Interviewer: The target is a coenzyme Q-binding protein COQ10 START domain-containing protein from a Spirochaetaceae bacterium: MRLVSTLLLTTLCGAFAWSVDYPLAVADGADFSALLQNPTEISFTVDTAPPASASTASIGDLHAVYPVSIDALRRVVTDYSSYPEFSPRVIRSYATRVSEEPLVWRQRLTLSFRVLFFGSDYDYYLEVVEPPLGPDRFAIYYRMDESLDGRLSDVAGSWFLQAVEIDGEEHTYVRYFNSIYFAQDQFGLRMALRNLGARDLKMAMDAFYQEAERRMRE

The starting design is a 64-residue minibinder: MTLKELKEKMEKIVEELKKGKLTKREFEIKMAQLEDEFEKNATDEEIKEMDKLVLDLVNKYLKK

This is the structural model for those sequences.
């Protein structure tokens, strides 16, 4: 289920129709107590023979449980203009609403992915959709609609949040899926992705949780 | 290509950069091409060894 489901969703998004077939569920075998202690990798792969338009791909699927309400966390996830204040690799982020029903945003994003003096800034637009889900769940899905610097050939991913109760208190399960297709090979890029990529995604998830916690104290 | 051959070729390209025979862009392209060539037929263990080699070369390059 883990890797196959991730690849299917990535493949379906590759040509560009919006799809509602996302990982919208708690991952099979999730242990909420273990996840509360540490986020964990469901899968993280580096594809060295991606589709012809890309030189390499990074595909991650990670999950965690955080001791915050789903409302507190979803407010951070959807606060696009504030991302640079708490997410260390984001240097620019803002979004303009494109549609109210369904709720769709166009998000400008500039990421700095640099390891040991390798890497670049990546500047692109995402189309971001909030699908309708049942009570106590929230998700966004995103897909790149334009790369401003030509360094990415595709980006697709999602956040899935589900309220869970642990010892009588609301917690939030988070499943974060992210795929990036790089248009050009760079010396050291695959080494950095293989050795640091999953850790970077885990740190990004934690940063969103820490911001939610910080806002609750205000 | 063997890991020994990869190391020798990468070290030669590093020396060319240090002698001013390559621009930074040319160096990056040549090194990336070697990574691609090695990875085509490399085992998972050989890729781990290549990653260690690349990190070591980066550290030597940064000190210069």
């Amino acid at each position: 289920m883990r890797l196959v489901s991730t690849l299917l969703l990535t493949t379906l998004c590759g040509a560009f129709a919006w799809s509602v077939d996302y990982p919208l569920a708690v991952a099979d075998g999730a242990d909420f107590s273990a996840l509360l202690q540490n986020p964990t990798e469901i899968s993280f792969t580096v594809d060295t023979a991606p589709p012809a338009s890309a030189s390499t791909a990074s595909i991650g699927d990670l999950h965690a449980v955080y001791p915050v309400s789903i409302d507190a966390l979803r407010r951070v996830v959807t606060d696009y203009s504030s991302y640079p204040e708490f997410s260390p690799r984001v240097i620019r982020s803002y979004a303009t609403r494109v549609s109210e029903e369904p709720l769709v945003w166009r998000q400008r994003l500039t990421l700095s992915f640099r390891v040991l003096f390798f890497g670049s800034d990546y500047d692109y637009y995402l189309e971001v959709v909030e699908p309708p889900l049942g009570p106590d769940r929230f998700a966004i899905y995103y897909r790149m609609d334009e790369s401003l610097d030509g360094r990415l050939s595709d980006v697709a991913g999602s956040w899935f949040l589900q309220a869970v109760e642990i010892d009588g208190e609301e917690h939030t399960y988070v499943r974060y899926f992210n795929s990036i297709y790089f248009a050009q090979d760079q010396f050291g890029l695959r080494m950095a992705l293989r050795n640091l990529g999953a850790r970077d995604l885990k740190m990004a998830m934690d940063a969103f949780y820490q911001e939610a916690e910080r806002r609750m104290r205000e | 290509m063997t890991l020994k051959e990869l190391k020798e070729k990468m070290e030669k390209i590093v020396e060319e950069l240090k002698k001013g025979k390559l621009t930074k862009r040319e160096f990056e392209i040549k090194m990336a091409q070697l990574e691609d060539e090695f990875e085509k037929n490399a085992t998972d263990e050989e890729i781990k060894e290549m990653d260690k080699l690349v990190l070591d070369l980066v550290n030597k390059y940064l000190k210069k």

Where do they meet?

Designer: Binder helices 2 and 3 cover a target loop around F187 and the adjoining helix bearing R190, M191, R194 and N195. The binder's far end reaches target F117 and F118. Every complex here is a computed model, and every outcome a prediction rather than a measurement.

Interviewer: The first round changes the binder's helix 2 with E35K. What happens?

Designer: The modelled interaction gets much weaker. Binder E35 lies against target F187 and hydrogen-bonds to the backbone of G188. With lysine, the binder cannot be placed reliably, so repulsion from the nearby target arginines is only a plausible cause.

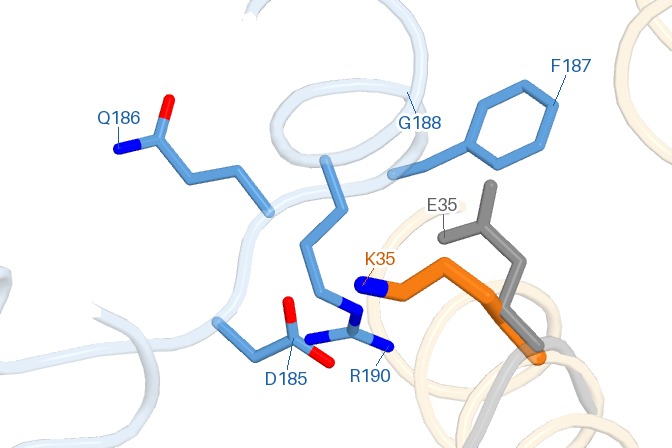
E35K overlaid on the earlier pose, with the old side chain gray, the new one orange, and target residues including F187, G188 and R190 blue. Here and below, any dashes link polar atoms that lie close in one sampled model; the text follows the consensus of the predictions, so the two can differ.

Interviewer: And E39R, a turn further along?

Designer: This also greatly weakens the modelled interaction. Binder E39 forms salt bridges with target R190 and R194. The variant has no trustworthy placement, but arginine would presumably turn that attraction into repulsion.

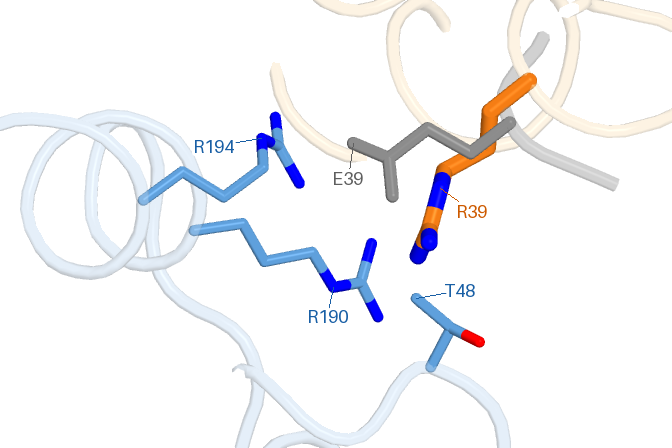
E39R with target T48, R190 and R194.

Interviewer: What about E39Q?

Designer: The modelled interaction is weaker, though less drastically. Glutamine hydrogen-bonds to target R194 but gives up the salt bridges and the packing against R190. Since it is about the size of glutamate, the negative charge itself seems to matter.

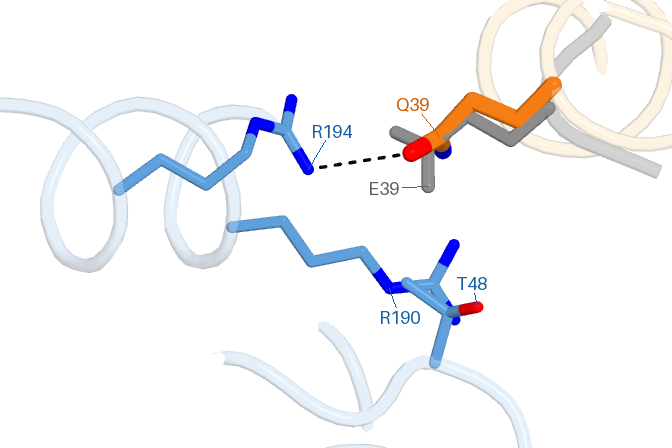
E39Q beside target T48, R190 and R194.

Interviewer: Suppose M10L, E39Y and D51I come together.

Designer: The modelled interaction becomes far weaker, with no dependable pose. Binder M10, in helix 1, only grazes target F187. Binder D51, in helix 3, touches target M191, pairs with R194 and hydrogen-bonds to N195. Removing it along with binder E39 probably leaves the target arginines short of partners, but the changes cannot be judged separately.

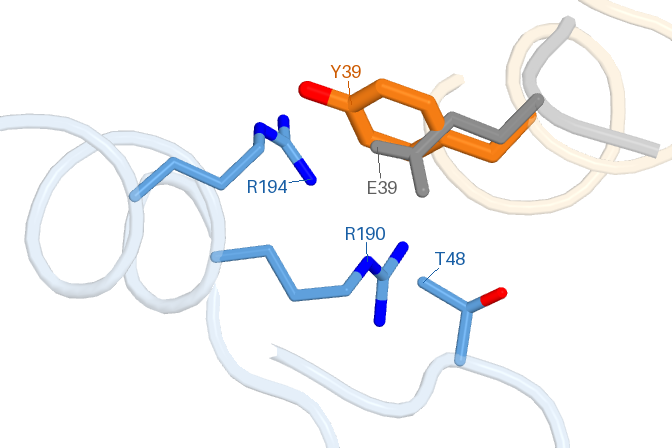
E39Y overlaid on the earlier pose, with target T48, R190 and R194.

Interviewer: How does E35M fare?

Designer: It weakens the modelled interaction, so the starting design remains the running best. Methionine still rests on target F187 but loses the hydrogen bond to G188. New packing, of binder E28 on target F187 and binder V54 on target M191, apparently fails to compensate.

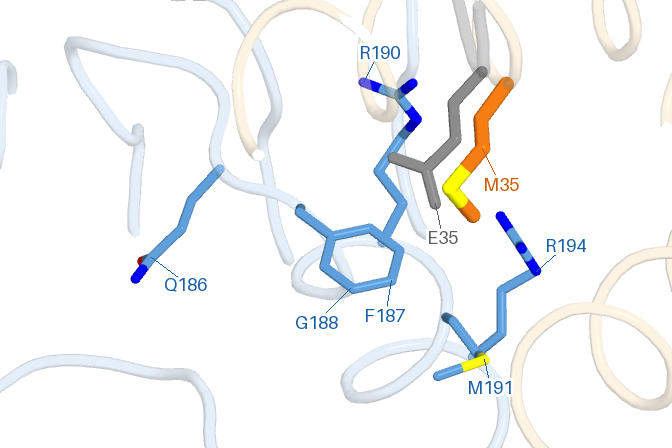
E35M among target F187, G188, R190 and M191.

Interviewer: What comes of E28H, also in helix 2?

Designer: The modelled interaction gets stronger, making this the running best. Glutamate hardly reaches target F187, whereas histidine lies against Q186 and F187 and hydrogen-bonds to the F187 backbone. A ring offering both a flat face and polar nitrogens seems to suit this loop. Binder R25 also gains a hydrogen bond to the backbone of target D185, and binder A32 settles against that residue.

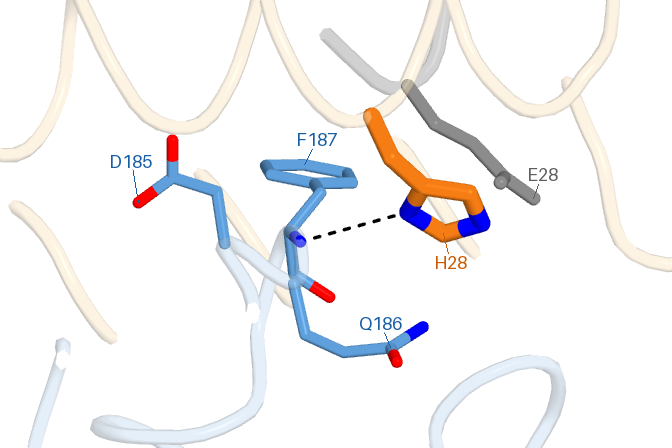
E28H with target D185, Q186 and F187.

Interviewer: With H28 carried forward, the next round combines A32I, E35H and D51E.

Designer: That makes the modelled interaction much weaker. Beforehand, binder A32 touches target D185, binder E35 touches target F187, and binder D51 engages target M191, R194 and N195. Afterward, the arrangement is too uncertain to read. D51E keeps the charge but adds length, which might spoil the fit, though either other change could be responsible.

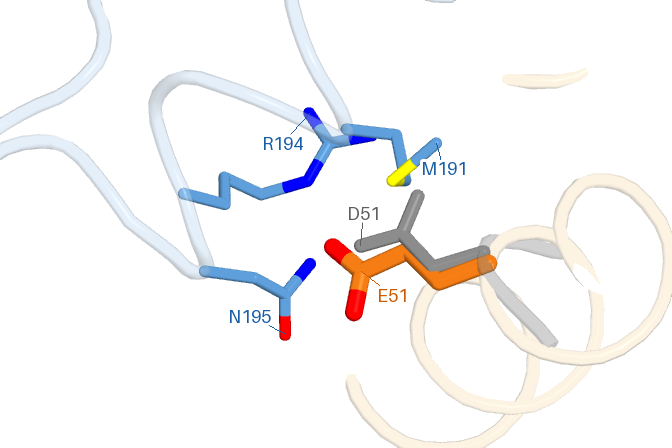
D51E overlaid on the earlier pose, with target M191, R194 and N195.

Interviewer: What does V54I do in helix 3?

Designer: The modelled interaction weakens. Valine sits against target F187 and M191, while isoleucine keeps F187 but trades M191 for F118. Both side chains are hydrophobic, so the difference is probably one of fit.

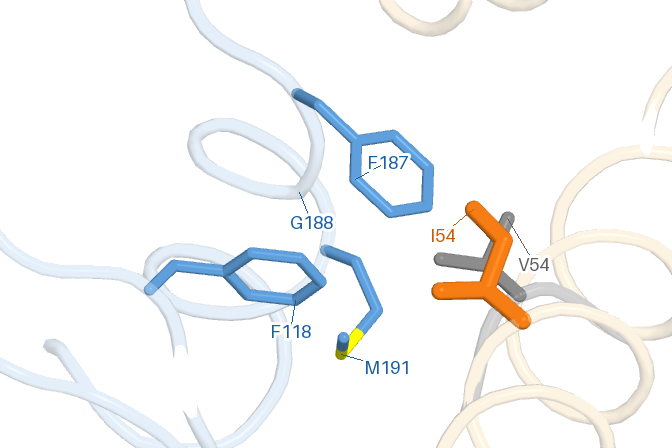
V54I among target F118, F187 and M191.

Interviewer: And D36S, in helix 2?

Designer: The modelled interaction is about the same, and the change is not kept. A hydrogen bond to target R190 replaces the salt bridge. Binder E39 gains packing on that arginine, while binder R25 loses its bond to the target D185 backbone. These shifts may roughly cancel.

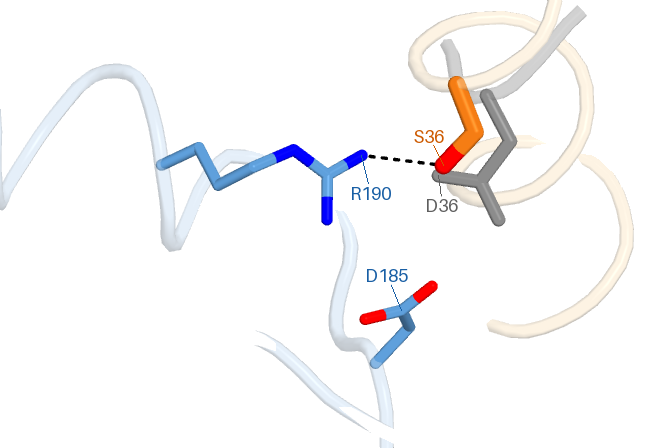
D36S beside target D185 and R190.

Interviewer: How about D36P, D51E and L62W together?

Designer: A far weaker modelled interaction results, without a credible pose. In the running best, binder D36 pairs with target R190, binder D51 with target R194, and binder L62, in the end loop, touches target F117. Proline removes a charge and may distort helix 2. D51E is again a suspect, but it never appears alone.

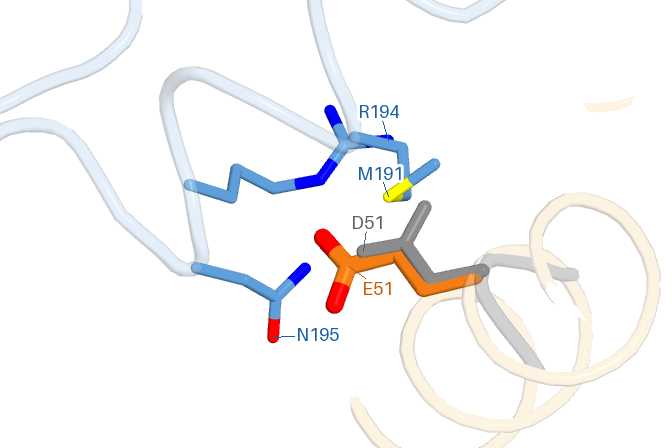
D51E superimposed on the earlier pose, near target M191, R194 and N195.

Interviewer: What follows from L57I, in helix 3?

Designer: It strengthens the modelled interaction and joins H28 in the running best. Leucine has no consistent contact with the target, but isoleucine reaches target F187, although binder H28 stops packing there. The side chains are isomers, so branching nearer the backbone may simply present a better surface to the ring.

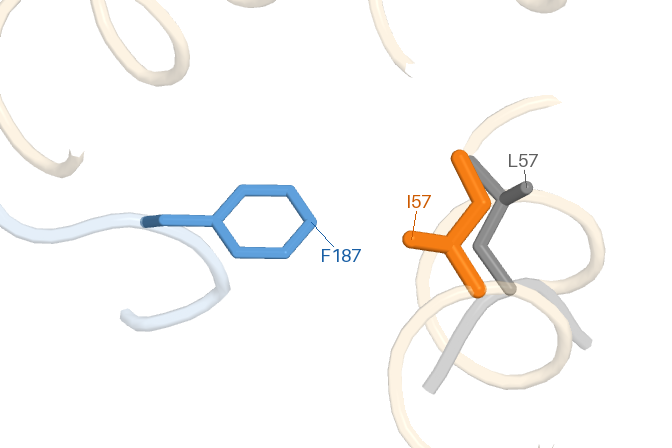
L57I with target F187.

Interviewer: Then I29V, A32F and N59S arrive in one round.

Designer: The modelled interaction grows stronger again, and all three are carried forward. In helix 2, alanine 32 touches only target D185, whereas phenylalanine spreads across S55, D185, Q186 and R190. Binder position 29 skims target D185 before and after, and S59, in helix 3, newly brushes target L116.

Elsewhere, binder R25 gains a hydrogen bond to target Q184, binder H28 regains its packing on target F187, and binder D36 no longer sits close to the like-charged target D185. The broad aromatic contact is a plausible contributor, but no variant isolates it.

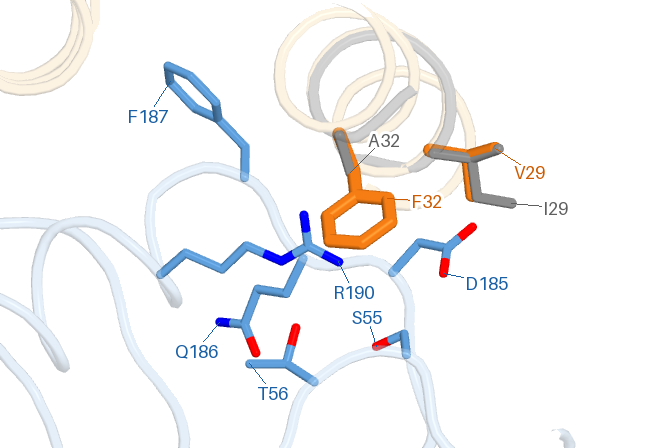
A32F and I29V with target S55, D185, Q186 and R190.

Interviewer: Back in helix 3, what about V54S?

Designer: The modelled interaction holds roughly level, and valine stays. Serine keeps contact with target F187 but loses M191. Isoleucine loses M191 too, so that loss alone cannot explain its result. This position may tolerate a smaller side chain more readily than a larger one, though the surrounding design differs between those rounds.

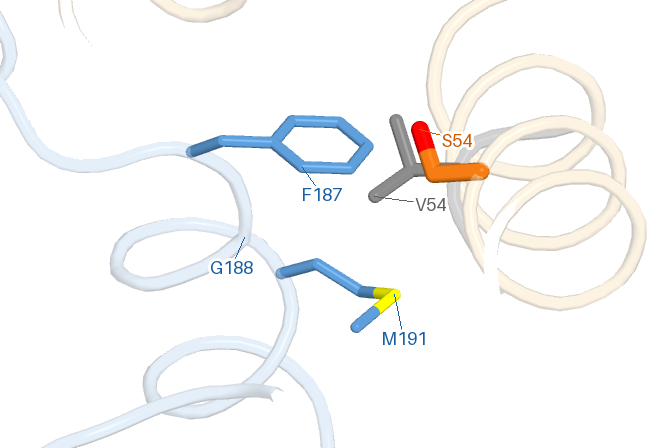
V54S near target F187, G188 and M191.

Interviewer: And if helix 2 takes D36Y?

Designer: Then the modelled interaction gets weaker. The salt bridge to target R190 disappears, and tyrosine leans on target P51 instead. Serine keeps a hydrogen bond to that arginine and is tolerated, which suggests that a polar link matters more here than the charge.

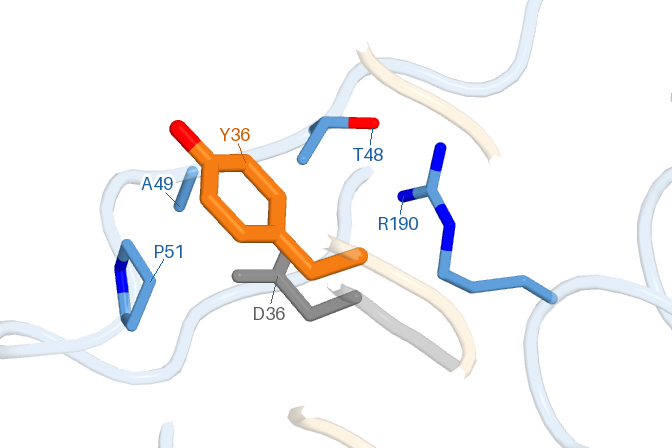
D36Y with target T48, A49, P51 and R190.

Interviewer: What is the effect of F27W, V58Y and K63L?

Designer: They leave the modelled interaction essentially unchanged, and none is kept. Binder position 27, in helix 2, still meets target F187, and position 63, in the end loop, still meets target F117. In helix 3, tyrosine retains valine's contacts with target F118 and F187, adding F117 and a hydrogen bond to the F187 backbone. However, binder H28 loses its packing on target F187, perhaps offsetting those gains.

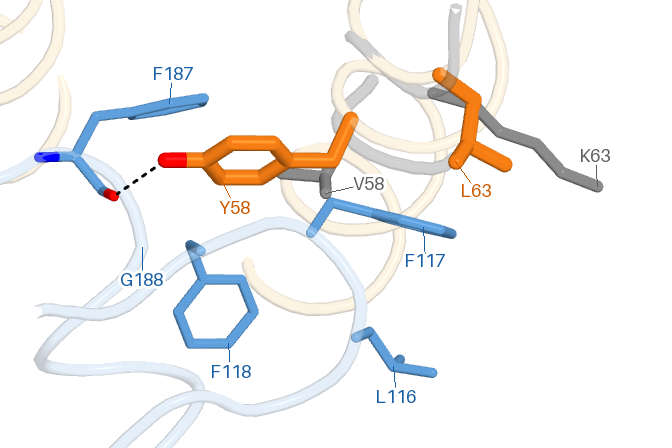
V58Y and K63L with target F117, F118 and F187.

Interviewer: Which design comes out best overall?

Designer: The one carrying E28H, I29V, A32F, L57I and N59S. Its modelled interaction is much stronger than the starting design's, and its interface is predicted with confidence. Its sequence is: MTLKELKEKMEKIVEELKKGKLTKREFHVKMFQLEDEFEKNATDEEIKEMDKLVLDIVSKYLKK

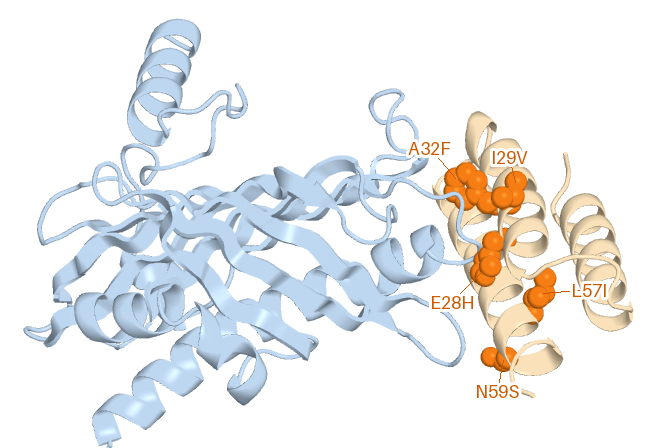
The whole final complex, with the target pale blue, the binder pale orange and side chains that differ from the start as orange spheres.

Interviewer: So what does this target want from a binder?

Designer: The predictions favor enclosing target F187 with hydrophobic side chains, here binder F27, M31, V54, I57 and V58. Binder V58 and K63 extend the contact to target F118 and F117, respectively. Around that core, they favor polar groups that hydrogen-bond to the target loop's backbone, as binder R25, H28 and E35 do. An aromatic ring at binder position 32 fits too, although its evidence comes from a combined change.

Facing target R190 and R194, the models prefer an acid at binder position 39 and a small polar or acidic residue at 36. Binder D51 looks worth keeping, though it is only ever replaced alongside other changes. The predictions argue against positive charge at binder position 35 or 39, methionine at 35, neutralizing 39, and extra bulk at 36 or 54.